# Point mutations in a minibinder against a Burkholderia DUF2087 protein

The target is a DUF2087 domain-containing protein from Burkholderia, and the sequence used may represent only one domain of it.

Target sequence: MVSKKGITLGNMSSPDMTVTLAMASVCIPANVALAENAVNQALRQWLDEEGAMLRIDHVELRRTLIDMGYWQRDGFGRTYERRPLPDDDPAREHVAVLESIEITRFVADARARNEALRAQRMAAHAQKS

Starting minibinder, 63 residues: MSKYDLLREYVVGETPGIKKLLSSRFFRRYLRKLVREHAKEHPEIAEIQVEEARRRLEEEKKQ

The site is largely helical. On the target, V19, M23, V97, L98, I101, I103, F106 and V107 form a nonpolar surface, accompanied by charged residues such as E50, E93, R111 and R113. All structures and binding outcomes here are computed, not measured. Each mutant is compared with the reference, the best design up to that point, which is initially the starting minibinder.

## I18Q

I18, in the binder's second helix, rests against target V97. The predicted effect of I18Q on binding is strongly unfavorable, and the mutation is discarded. The mutant cannot be placed on the target with confidence, so its contacts are unknown. A polar amide is probably a poor substitute for a hydrocarbon side chain beside valine.

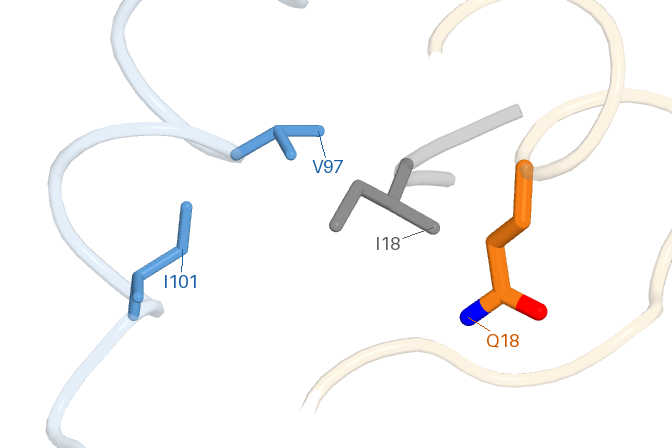
I18Q near target V97 and I101, with the mutant laid onto the earlier pose, the old side chain gray, the new one orange and target residues blue. Throughout, dashed lines are the polar contacts of just the one model drawn; the text follows the consensus of the predictions, so the two can differ.

## R56E

R56, in the binder's fourth helix, lies near the similarly charged target R113. The modelled affinity of R56E seems about equal to that of the reference, which is kept. Glutamate finds no lasting partner, and the pose shifts: binder E14 pairs with target R111, while binder Y10 leaves target F106 for T104. These exchanges may offset any benefit of removing the repulsion.

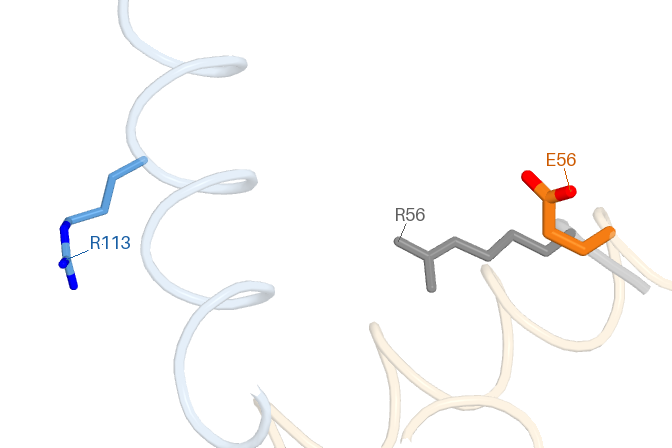
R56E beside target R113.

## Y10S

Y10, in the binder's first helix, contacts target F106 and A110 and hydrogen-bonds to the F106 backbone. With Y10S, predicted binding deteriorates, and tyrosine stays. Serine makes no consistent contact, and in the shifted pose binder V11 and H38 lose target I103. The small side chain presumably cannot replace the ring's broad packing surface.

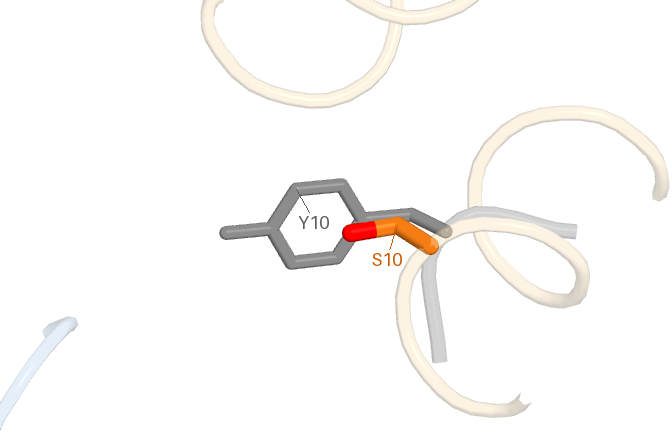
Y10S, with the old binder laid onto the new pose and no target residue close enough to be drawn.

## F26L

F26, in the binder's third helix, lies against target I7, M12, M23, M53 and L54. After F26L the modelled interface is plausibly more stable, and this mutant becomes the reference. Leucine keeps target M23 and M53 and now meets T20 and W46. Elsewhere, binder L34 and H42 gain target I103 and V107 respectively, although some first-helix contacts disappear. The smaller, branched side chain may fit this hydrophobic patch better and let the helix settle differently.

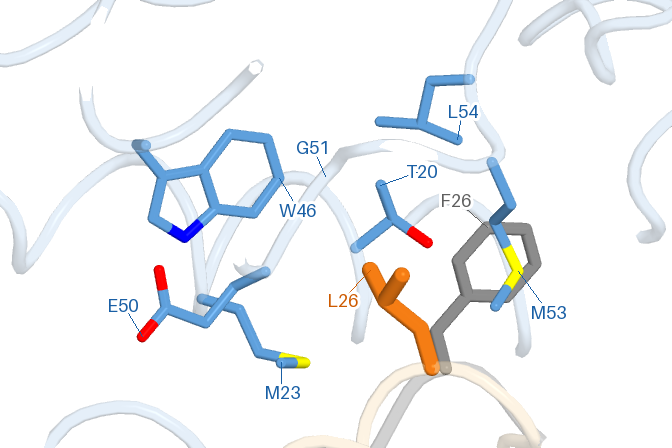
F26L among target T20, M23, W46, M53 and L54.

## H38I

Binder H38, farther along the third helix, only grazes target I103 and V107. The H38I mutant is predicted to bind more strongly and becomes the reference. Isoleucine packs against target I103 and F106, suggesting that a compact hydrocarbon suits this nonpolar surface better than a polar imidazole.

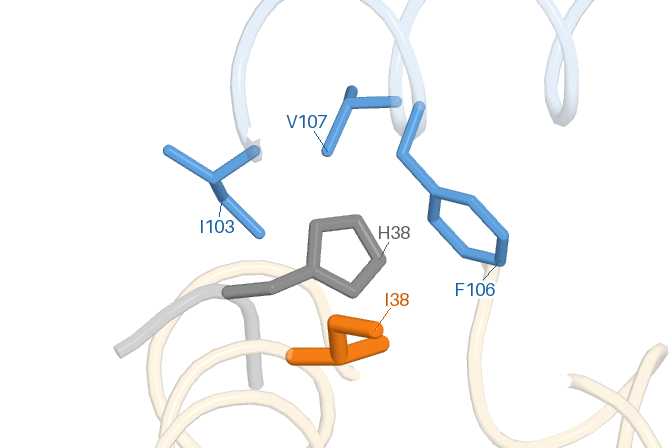
H38I with target I103, F106 and V107.

## T15I

T15, in the loop after the binder's first helix, touches target I101. T15I is expected to loosen the binder's hold and is not retained. Isoleucine reaches both V97 and I101 of the target, but binder I45 loses target V107. The contacts do not clearly explain the decline.

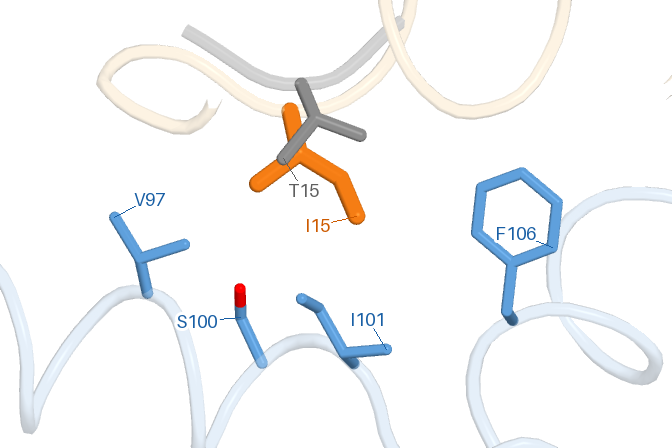
T15I near target V97, S100, I101 and F106.

## L34M

L34, in the binder's third helix, sits against target I101 and I103. The computed effect of L34M is favorable, and it joins F26L/H38I in the reference. Methionine keeps target I101 and exchanges I103 for F106, perhaps because its flexible chain can reach the aromatic ring. Binder I45 loses target V107 here too, so that loss alone is unlikely to determine an outcome.

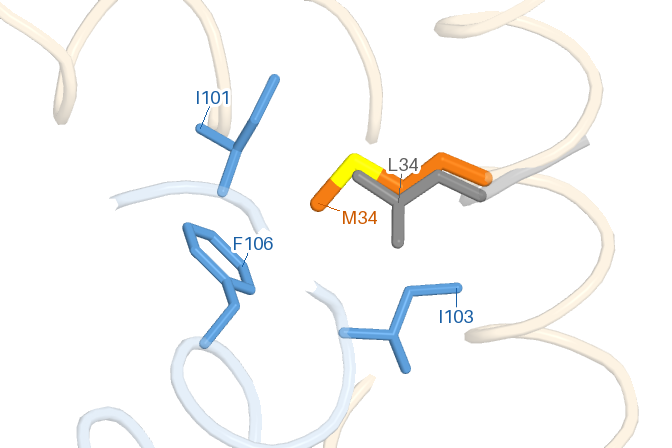
L34M with target I101, I103 and F106.

## E37Y

Binder E37, also in the third helix, leans on target I103. The predicted affinity of E37Y appears essentially unchanged, so glutamate stays. Tyrosine touches the same residue, and binder Y30 gains a hydrogen bond to the backbone of target I101. Either side chain apparently supplies enough surface here.

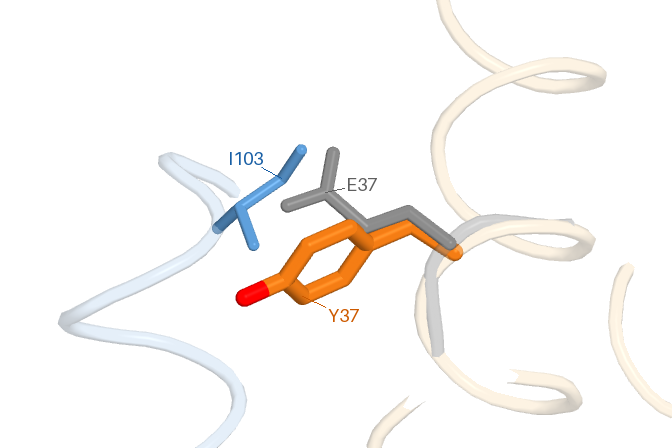
E37Y beside target I103.

## Y10R

In the current reference, binder Y10 packs against target F106 and hydrogen-bonds to target R113. With Y10R, predicted binding deteriorates sharply, and the mutation is dropped. Arginine places a positive charge near target R113, and both it and binder M34 lack contact with target F106. Lost ring packing is a likely cause, possibly compounded by repulsion.

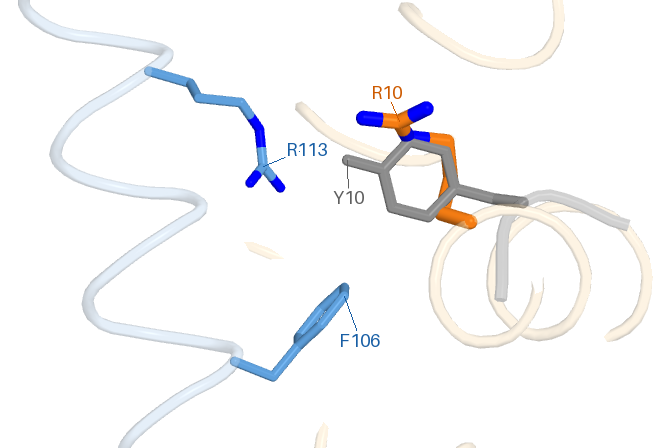
Y10R with target F106 and R113.

## S23T

Binder S23, in the loop before the third helix, only brushes target D16. The modelled interface after S23T is plausibly as stable as before, and serine is kept. Threonine remains just as peripheral, so its extra methyl group probably has little to engage.

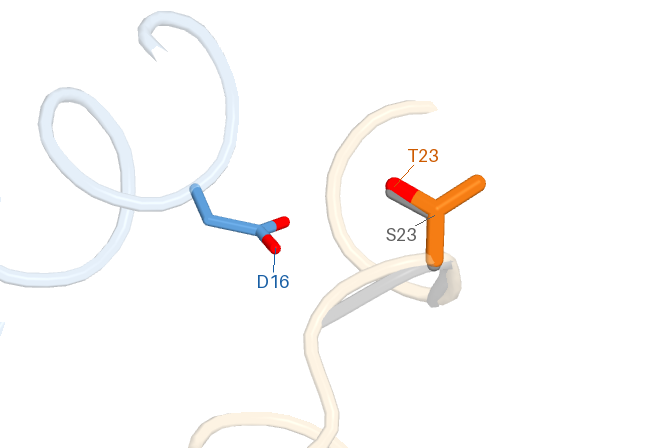
S23T near target D16.

## V11A

V11, in the binder's first helix, contacts target F106. The V11A mutant is predicted to bind about as strongly as the reference and is not adopted. Alanine still touches that ring, and binder Y30 gains a hydrogen bond to the backbone of target I101. A small side chain seems sufficient here.

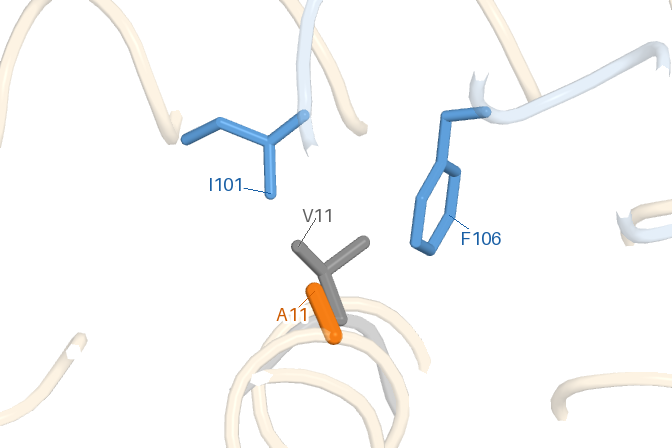
V11A with target I101 and F106.

## Y10I

This mutation again replaces the binder tyrosine that engages target F106 and R113. Y10I is expected to leave the hold much looser, and the reference stands. Isoleucine still touches target F106 but cannot hydrogen-bond to R113, and binder M34 loses target F106. Hydrophobicity alone is apparently insufficient; together with serine and arginine, this points to a need for a large, flat ring.

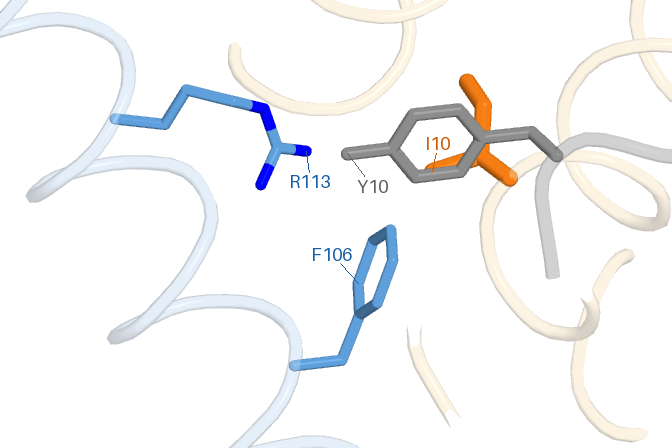
Y10I with target F106 and R113.

## H42D

H42, in the loop before the binder's fourth helix, rests on target V107. The predicted effect of H42D is strongly unfavorable, so histidine remains. Aspartate forms a salt bridge with target R111 but gives up V107. An exposed ion pair may be poor compensation for lost packing and a charge near nonpolar surface.

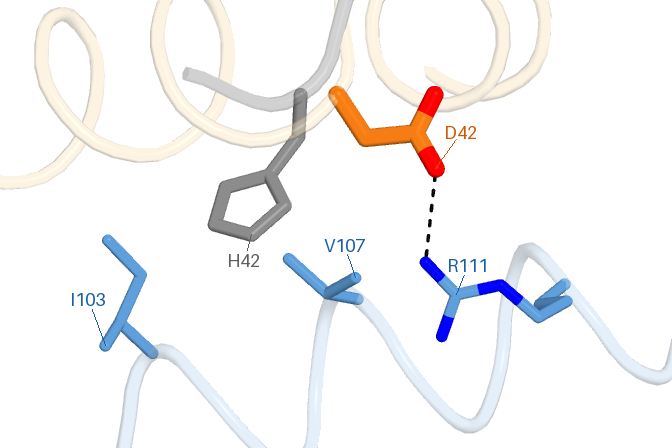
H42D near target I103, V107 and R111.

## I38M

Binder I38 packs against target F106 in this reference. The modelled affinity of I38M seems lower, and isoleucine is retained. Methionine has no stable contact, and binder Y10, M34 and E37 lose their interactions with target R113, F106 and I103 respectively. Since isoleucine also outperforms histidine, its compact, branched shape may matter as much as its hydrophobicity.

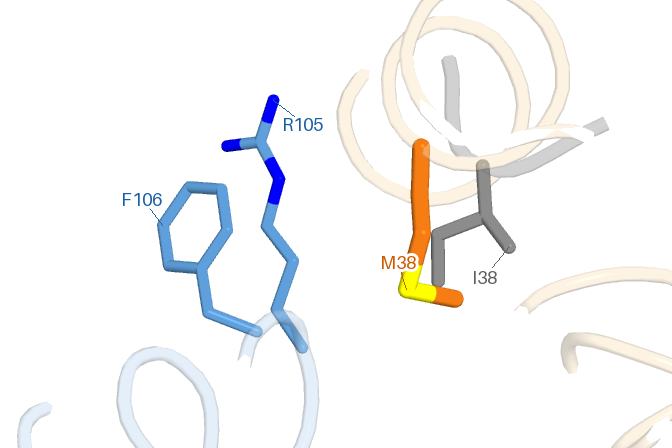
I38M near target R105 and F106.

## V11Y

Binder V11 lies against target F106, as do binder M34 and I38. With V11Y, predicted binding deteriorates greatly, and the mutation is set aside. Tyrosine touches target F106, but binder M34 and I38 no longer do, and binder Y30 loses target I101. Given the tolerance for alanine, the bulky ring probably crowds the third helix away.

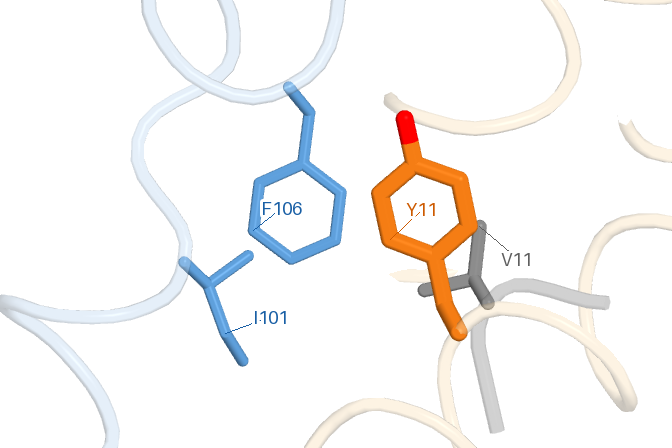
V11Y with target I101 and F106.

## Y10W

Here tryptophan replaces binder Y10, the partner of target F106 and R113. The modelled interface after Y10W is plausibly about as stable, and tyrosine is kept. Tryptophan packs against target F106 and A110 without the R113 hydrogen bond, while binder E14 gains target F106 and binder I38 loses it. This suggests that aromatic surface matters more here than the tyrosine hydroxyl.

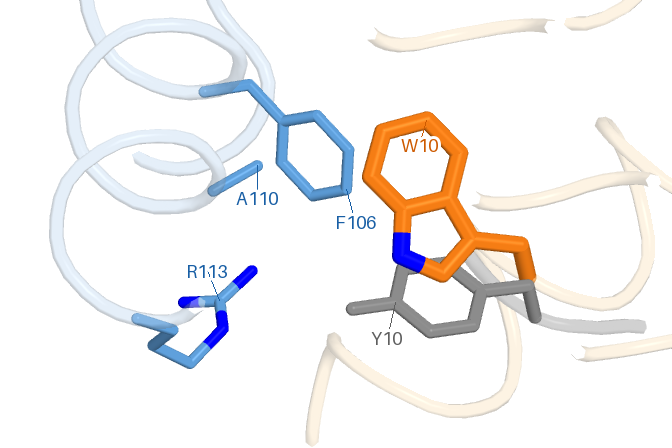
Y10W with target F106, A110 and R113.

## R25Q

R25, at the start of the binder's third helix, lies against target M53. The R25Q mutant is predicted to bind about as well as the reference, which stays. Glutamine preserves that contact, although hydrogen bonds from binder Y10 to target R113 and from binder R29 to the target E49 backbone disappear. The positive charge seems dispensable.

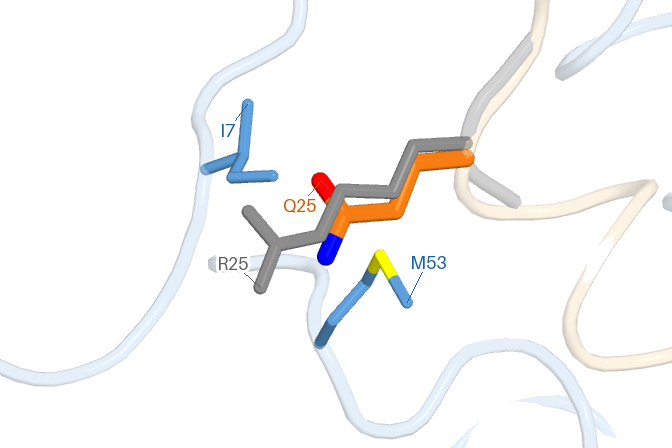
R25Q near target I7 and M53.

## Y30I

Y30, in the binder's third helix, spans target M23, E50 and I101. Y30I is expected to loosen the hold and is not carried forward. Isoleucine retains only target E50, and binder R25 and R29 lose their contacts with target M53 and E49 respectively. The shorter side chain probably cannot bridge these separate parts of the site.

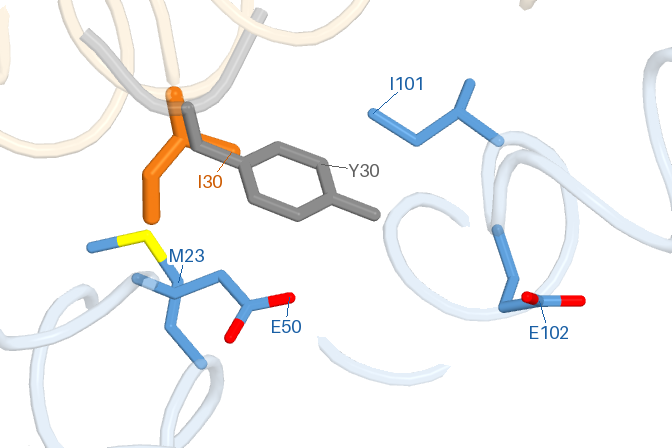
Y30I among target M23, E50, I101 and E102.

## The resulting design

The best design overall is F26L/L34M/H38I, with all its mutations in the third helix. Its interface is modelled with confidence, and it is predicted to bind far better than the starting minibinder.

Final sequence: MSKYDLLREYVVGETPGIKKLLSSRLFRRYLRKMVREIAKEHPEIAEIQVEEARRRLEEEKKQ

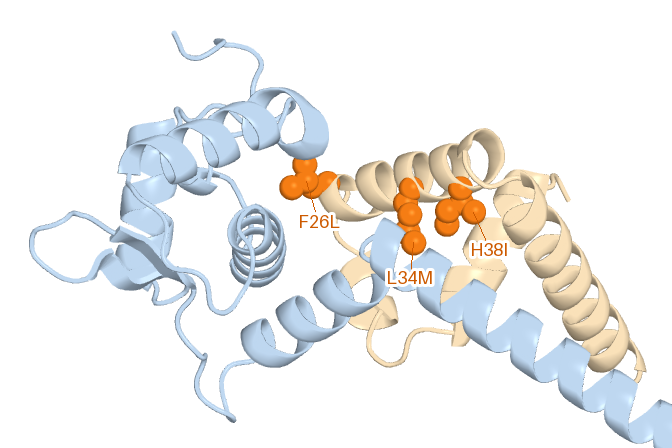
The whole final complex, with the target pale blue, the binder pale orange and the side chains that differ from the start as orange spheres.

## What the target wants from a binder

The predictions favor closely fitted nonpolar packing, particularly around target F106. There the binder does best with an aromatic residue at position 10, a small one at 11, methionine at 34 and isoleucine at 38. Elsewhere they favor binder I18 against target V97, L26 against target M23, W46 and M53, Y30 bridging target M23 and I101, and H42 on target V107. Binder L21 and F27 also contact the hydrophobic surface, and salt bridges join binder E14, K20 and E44 to target R113, E93 and R111 respectively, but none of these binder residues is tested.

Binder positions 23, 25, 37 and 56 tolerate the substitutions tried, with no clear predicted gain. The changes to avoid are loss of the ring at 10 or 30, bulk at 11, isoleucine at 15, a polar side chain at 18, methionine at 38 and aspartate at 42. In these models, preserving the packing of neighboring residues generally appears to matter more than adding an isolated contact or salt bridge.